Engineer: The target is a thioesterase from Pseudomonadota: MEAIQDAISSIDTLQHMGLEILEANDNRLHIRMPKEGNTNHLGGVYAGAIFTLAEFPFGMMYVAKIGLSEMVPVVGEMTIRYLAPASGDLFVDIQVSDDEWDQIVQGTREKGKLKLEREIEVKDADGNVNSIIKATYFSLMLPK

The starting binder is a nanobody: EVQLVESGGGLVQAGGSLRLSCVASGIGFISYVMAWYRQPPGNERDWVATIDYFGPESADSVKGRFTVSRDNAKNTLYLQMNSLEPEDTATYYCWDVIEEIWGQGTLVTVSS

In silico complex, binder last:
Amino acid sequence: MEAIQDAISSIDTLQHMGLEILEANDNRLHIRMPKEGNTNHLGGVYAGAIFTLAEFPFGMMYVAKIGLSEMVPVVGEMTIRYLAPASGDLFVDIQVSDDEWDQIVQGTREKGKLKLEREIEVKDADGNVNSIIKATYFSLMLPK
Amino acid sequence: EVQLVESGGGLVQAGGSLRLSCVASGIGFISYVMAWYRQPPGNERDWVATIDYFGPESADSVKGRFTVSRDNAKNTLYLQMNSLEPEDTATYYCWDVIEEIWGQGTLVTVSS
Repeated sequence: MEAIQDAISSIDTLQHMGLEILEANDNRLHIRMPKEGNTNHLGGVYAGAIFTLAEFPFGMMYVAKIGLSEMVPVVGEMTIRYLAPASGDLFVDIQVSDDEWDQIVQGTREKGKLKLEREIEVKDADGNVNSIIKATYFSLMLPK
Repeated sequence: EVQLVESGGGLVQAGGSLRLSCVASGIGFISYVMAWYRQPPGNERDWVATIDYFGPESADSVKGRFTVSRDNAKNTLYLQMNSLEPEDTATYYCWDVIEEIWGQGTLVTVSS
């Protein structure tokens, strides 16, 4: 989706990460982060880059799908567990069904502030889980 | 304690332009998600525009004429209003989505 590519390109940190969008639509955002350009001082993958890779995709999908006229997303908490050293590129694959989008919109309208919890896996090229993120977002009704 | 202060309102002829500003007073900062609202005389408050780190969205009624932007170095939210019409007459408010606070408002009057 061109809107997501444009948003990534407009954010300096994300642009510098060299991200490759593998698929982007209302229901899926699949991204590769190259190891090159995201290394720490010891030649491994910088832990902050892994966190950033996991952090930004859901908010972008939310804004692209729902917009900002009625409700908005806010990051509450994110906890990351780094399970293995990264030896290469890392991937995130966020999938949100149409039913899940509907539940977010309906729940936000009903409650005013809807807590959303997601578990996000960052995987290597072989499909092995490198890191696990437990994310808490809030979907907030804008005032009338 | 943070207070939002709008400025830049006034009387303008139809077809004219104004730029509204919203700044946090004291040592506070405006949040990364901010919105503009307006309340026409004798009517309910209407959403005008929202901006977050993915960029802005504006109401259909002002799309193409109003632009929301921010300057984080100046801790300021802006609303550029072009091609103003008498129906744009309202008190304009900024809303900090995270702190859940309103500004006091700035009056815009568009004469025909």

What is the site like?

Analyst: It is largely hydrophobic, spanning the target's helix around G59 and M60, the loop at L68, the strand from V72 to V75 and the tail around P143. The binder's CDR1 meets the strand, CDR2 the helix and loop, and CDR3 and the framework the tail. Numbering is sequential along each chain, not an antibody scheme. All structures and outcomes here are computed predictions, untested by experiment.

Engineer: Each step mutates the parent, the best design so far. Rate E57R+W95I as a change to binding.

Analyst: Very harmful, most likely. In the parent, CDR2's E57 hydrogen-bonds to the backbone of target L68, and CDR3's W95 lies against target P143. The variant has no reliable pose, so neither the charge reversal nor the lost ring can be singled out.

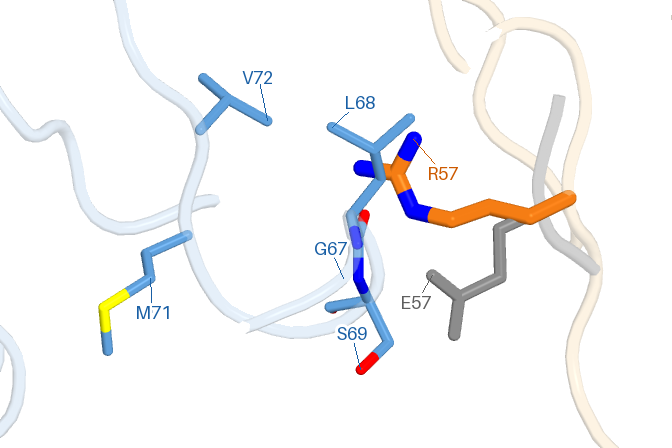
E57R overlaid on the parent's pose near target G67, L68 and S69, with the old side chain gray, the new one orange and target residues blue. Throughout, dashed lines are the polar contacts of just the one model drawn; the description keeps to bonds found in a majority of the models.

Engineer: Would it bind better or worse after Y32W+T50L+W95L?

Analyst: Far worse, by prediction, with no dependable pose. Binder Y32 and T50 normally hydrogen-bond to the target backbone at V75 and L68. Leucine cannot hydrogen-bond through its side chain, and the ring beside target P143 goes too, so several causes are plausible.

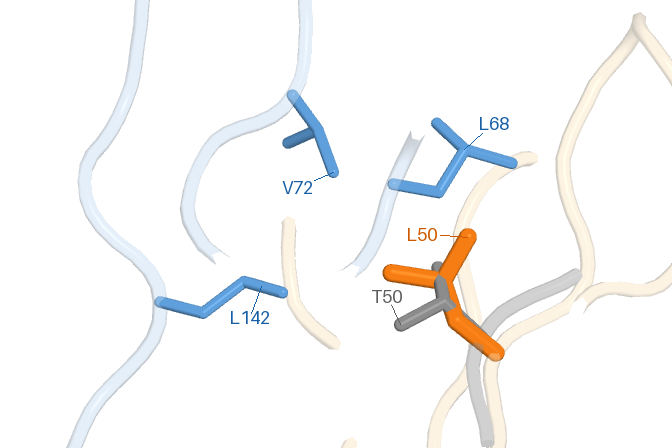
T50L overlaid on the parent's pose, with target L68, V72 and L142.

Engineer: Does F54W+W95D make a better or a worse binder?

Analyst: A much worse one is predicted, and its placement is uncertain. CDR2's F54 normally touches target I11, G59, M60 and V63. Tryptophan may crowd that spot, or aspartate may be a poor partner for the nonpolar target P143.

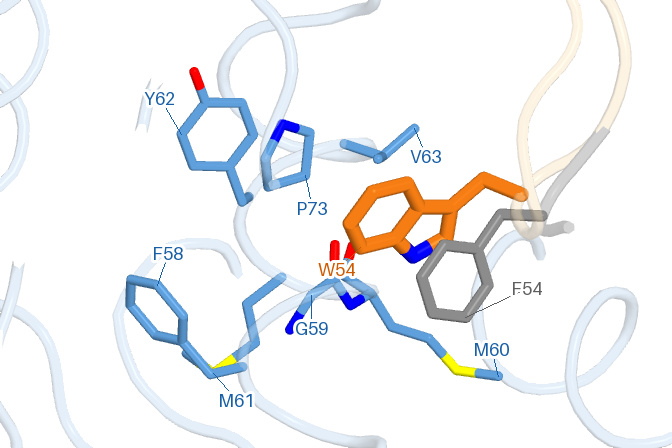
F54W overlaid on the parent's pose, with target G59, M60, V63 and P73.

Engineer: Tighter or looser after V33W+F54M?

Analyst: Much looser, as modelled. CDR1's small V33, which touches target V72, becomes very bulky, while a flexible chain replaces the binder's ring at the helix. No trustworthy pose emerges, so crowding is only a guess.

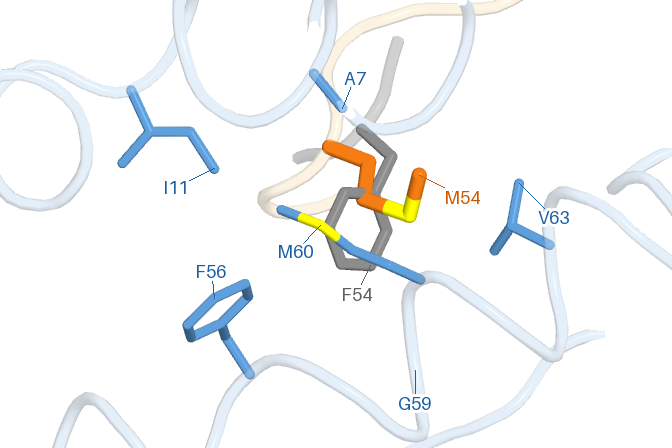
F54M with target I11, G59, M60 and V63.

Engineer: Describe how the P56T variant binds compared with the parent.

Analyst: It is predicted to bind more tightly, and becomes the parent. Binder P56 has no lasting target contact, and threonine only grazes target L68, which hardly explains the gain. Removing proline's backbone constraint may let CDR2 settle differently.

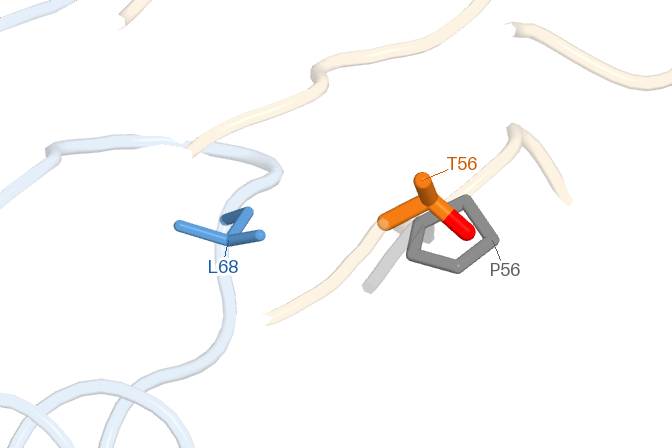
P56T beside target L68.

Engineer: Where does Y32P+Y53S land relative to the new parent?

Analyst: On par in the predictions, so the parent stays. Binder position 32 loses its contact with target V74 and its hydrogen bond to V75, while serine at 53 only brushes target I11, where tyrosine rested. Both rings appear dispensable here.

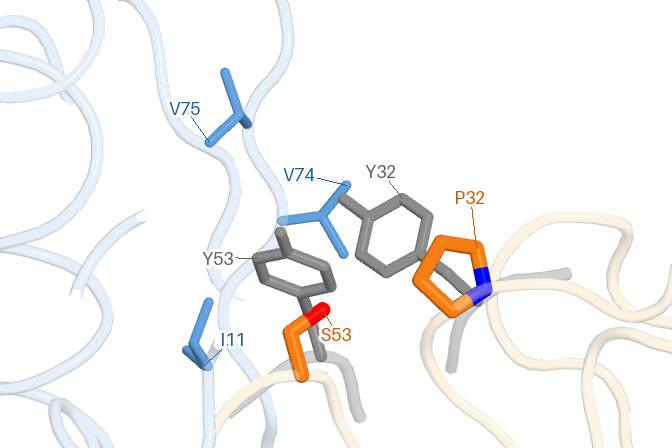
Y32P+Y53S with target I11, V74 and V75.

Engineer: Rate E57F+W95I.

Analyst: Very harmful, most likely, and no pose is credible. Phenylalanine cannot make binder E57's side-chain hydrogen bond at target L68, and isoleucine offers target P143 no flat face. Every replacement of binder W95 so far fares badly, but always alongside other mutations.

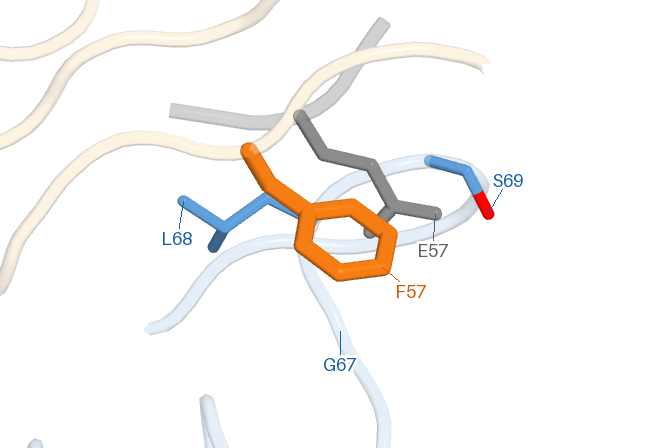
E57F with target G67, L68 and S69.

Engineer: Better or worse after Y32H+F54V+E57K?

Analyst: Far worse, the predictions say. Binder H32 loses hold of the target strand, and V54 keeps only target M60 from the ring's broad patch. Binder K57 lies against target L68 without the hydrogen bond. Since losing the contacts at 32 is tolerated earlier, I suspect the CDR2 changes.

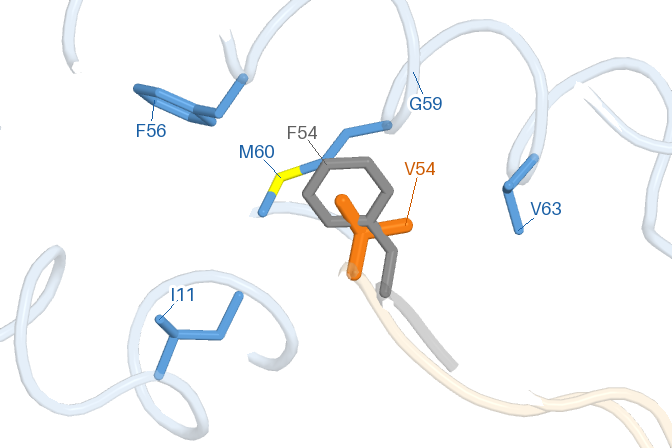
F54V with target I11, F56, G59, M60 and V63.

Engineer: Is Y32W+E57L a better or a worse binder?

Analyst: A worse one, as computed. Binder W32 touches target V74 and V75, and L57 touches target G67 and L68, but both backbone hydrogen bonds vanish. Binder W47, D52 and Y53 gain contacts, while F54 loses target I11, F56 and M60. The added nonpolar contact apparently does not make up for those losses.

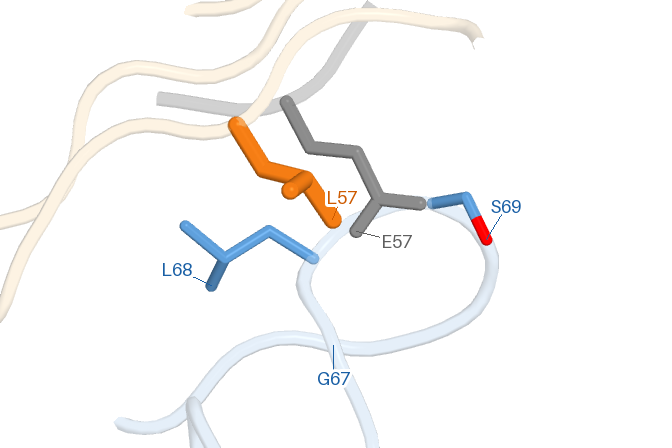
E57L with target G67, L68 and S69.

Engineer: Tighter or looser after T50E?

Analyst: Much looser by prediction, with no settled pose, and here one mutation is responsible. Binder T50 both touches target L68 and hydrogen-bonds to its backbone. A longer, charged side chain probably cannot reproduce that close fit in hydrophobic surroundings.

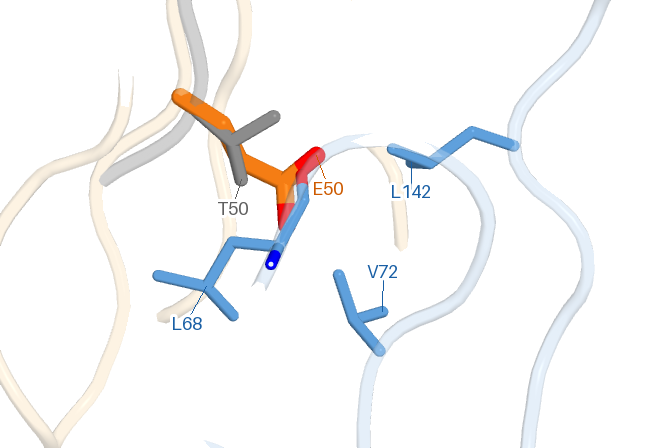
T50E overlaid on the parent's pose, with target L68, V72 and L142.

Engineer: Describe how Y32L+V33Y+F54I binds compared with the parent.

Analyst: It is expected to bind more weakly. Binder L32 lets go of the strand, and Y33 takes over target V74 and the V75 hydrogen bond, giving up V72. Binder I54 keeps target G59 and M60 but loses I11 and F56, while binder E57 picks up target G67. This step alone cannot apportion the loss.

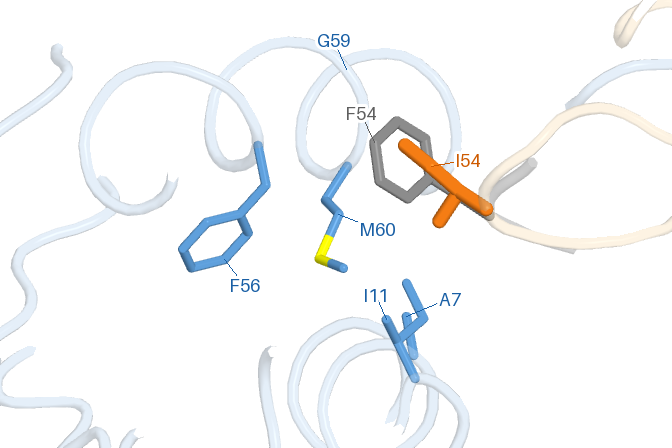
F54I with target I11, F56, G59 and M60.

Engineer: Where does F54I alone land?

Analyst: On par with the parent, as modelled, and it is not kept. Isoleucine touches target G59, M60 and V63, so a sizeable aliphatic group seems able to stand in for the ring. That points to the CDR1 mutations for the previous loss.

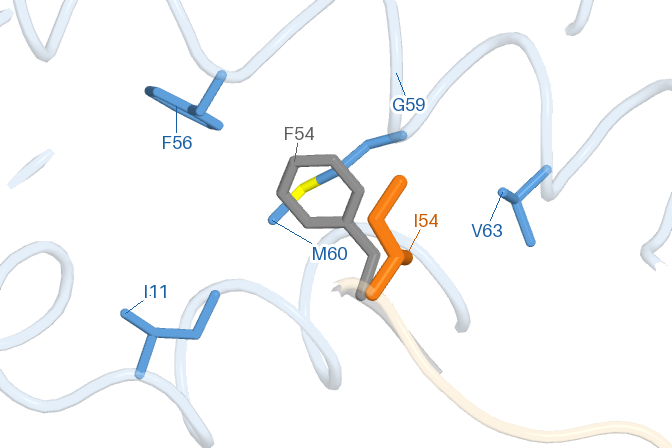
F54I with target G59, M60 and V63.

Engineer: Rate V33F+D52M.

Analyst: Harmful, most likely. Binder F33 spreads from target V72 onto P73 and V74, and M52 touches target L68 as aspartate does. Yet binder Y32 loses its hydrogen bond to target V75, and binder F54 loses target F56. Bulk at 33 may displace its neighbours, though D52M could contribute.

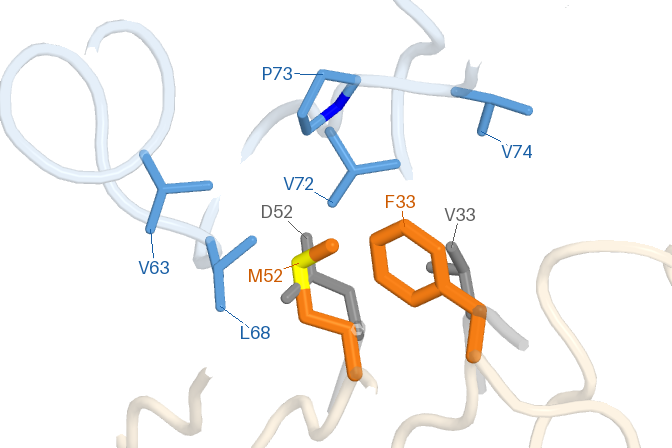
V33F+D52M with target L68, V72, P73 and V74.

Engineer: Better or worse after T50V+D52G+G55L?

Analyst: Far worse, by prediction. Binder V50 still touches target L68 but loses the hydrogen bond, G52 loses L68 altogether, and L55 reaches target V63, where glycine only skimmed L68. Valine resembles threonine without the hydroxyl, which suggests that group matters, although moving a glycine could also distort CDR2.

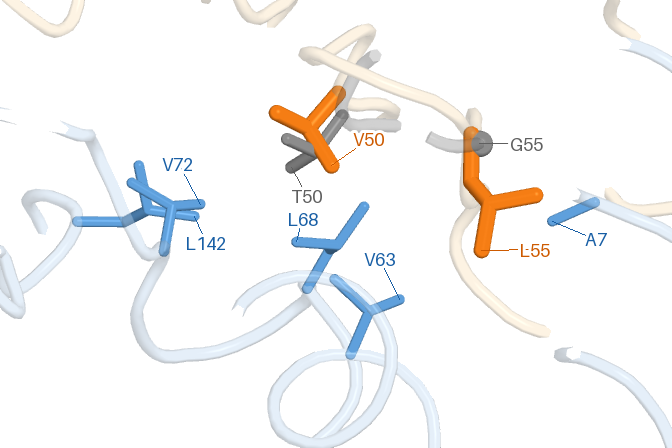
T50V+G55L with target V63, L68 and V72.

Engineer: Does F54Y+E57D make a better or a worse binder?

Analyst: A better one is predicted, and it becomes the parent. Binder Y54 hydrogen-bonds to target E55, keeps G59 and M60, and trades I11 and F56 for P73 and V75. The shorter binder D57 retains the backbone hydrogen bond and also nestles against target L68. Binder W47 gains target L68, and D52 gains target P73. The hydroxyl plausibly anchors the ring, but the two mutations share the credit.

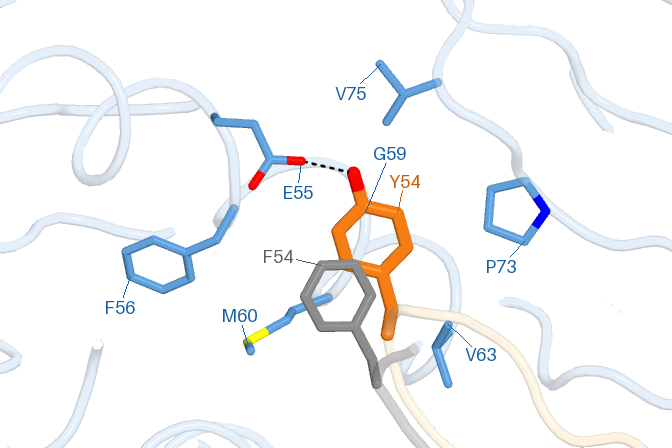
F54Y with target E55, G59, M60, P73 and V75.

Engineer: Tighter or looser after Y54F+D57E+E99R?

Analyst: Looser, as computed. Binder F54 returns toward target I11 and F56, losing the E55 hydrogen bond, while binder E57 still holds target L68. CDR3's position 99 makes no stable contact either way. Binder W47 and D52 give back their gains, and R45 loses its hydrogen bond to target K144. This supports the previous pair, though the new charge could also matter.

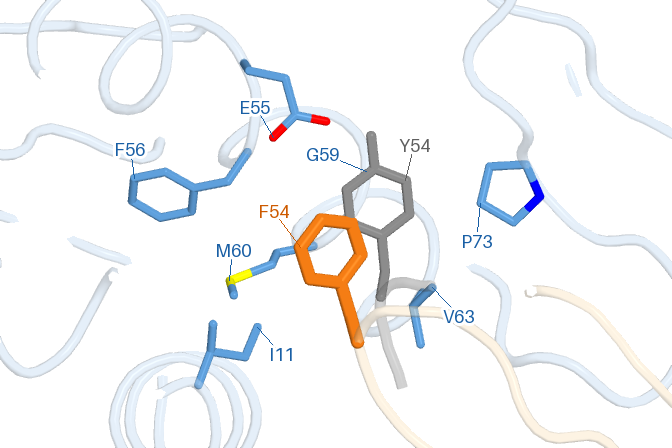
Y54F with target I11, E55, F56, G59 and M60.

Engineer: Describe how Y32S+V33A+I98L binds compared with the parent.

Analyst: It is predicted to bind more tightly, and becomes the parent. Binder Y32 has already drifted out of steady contact, and serine just brushes target V74. Binder A33 only grazes target V72, where valine rested, and L98 keeps isoleucine's contact with target V74. Binder V97 shifts from target L142 to V72 and L140. A slimmer CDR1 may give CDR3 room against the strand, though no mutation is isolated.

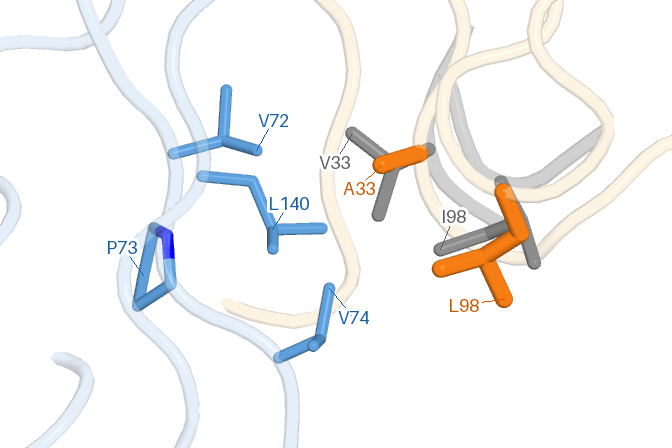
I98L+V33A with target V72, P73, V74 and L140.

Engineer: Where does D52S+S58Y land?

Analyst: On par in the predictions, so the parent stays. Binder D52's contacts with target L68 and P73 give way to light touches on V63, L68 and V72, and binder Y54 loses target V75. Binder position 58 stays clear of the target. The charge at 52 seems inessential.

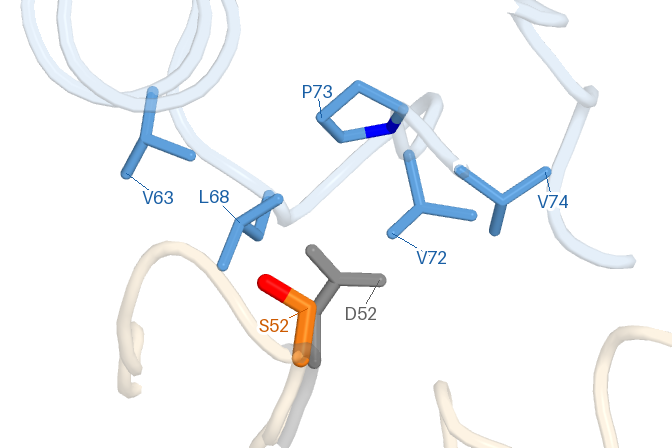
D52S with target V63, L68, V72 and P73.

Engineer: Which design is best overall?

Analyst: The one carrying Y32S+V33A+F54Y+P56T+E57D+I98L. It is predicted to bind far better than the start, with a confidently modelled interface: EVQLVESGGGLVQAGGSLRLSCVASGIGFISSAMAWYRQPPGNERDWVATIDYYGTDSADSVKGRFTVSRDNAKNTLYLQMNSLEPEDTATYYCWDVLEEIWGQGTLVTVSS

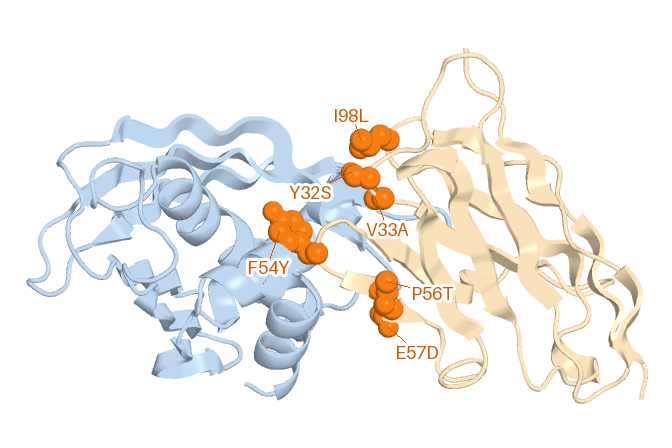
The whole final complex, with the target pale blue, the binder pale orange and side chains that differ from the start as orange spheres.

Engineer: What does this target want from a binder?

Analyst: The predictions favor hydrogen bonds set within close nonpolar packing. At target L68, they favor short polar side chains that reach the backbone: threonine at binder 50 and aspartate at 57, with W47 and D52 alongside. At the helix, they favor tyrosine at binder 54, lying across target F56, G59, P73 and V75 and hydrogen-bonding to target E55, as binder Y53 also does in the final design.

Along the strand, they favor small residues at binder 32 and 33, with aliphatic V97 and L98 covering target V72, L140 and V74. Around target P143, they favor keeping the binder's aromatic Y37, W95 and W102, and at binder 56 they prefer threonine to proline.

They argue against glutamate at binder 50 most directly. From combined mutations only, they also discourage nonpolar residues at 50, large aromatics at 33, positive or nonpolar residues at 57, and replacing W95.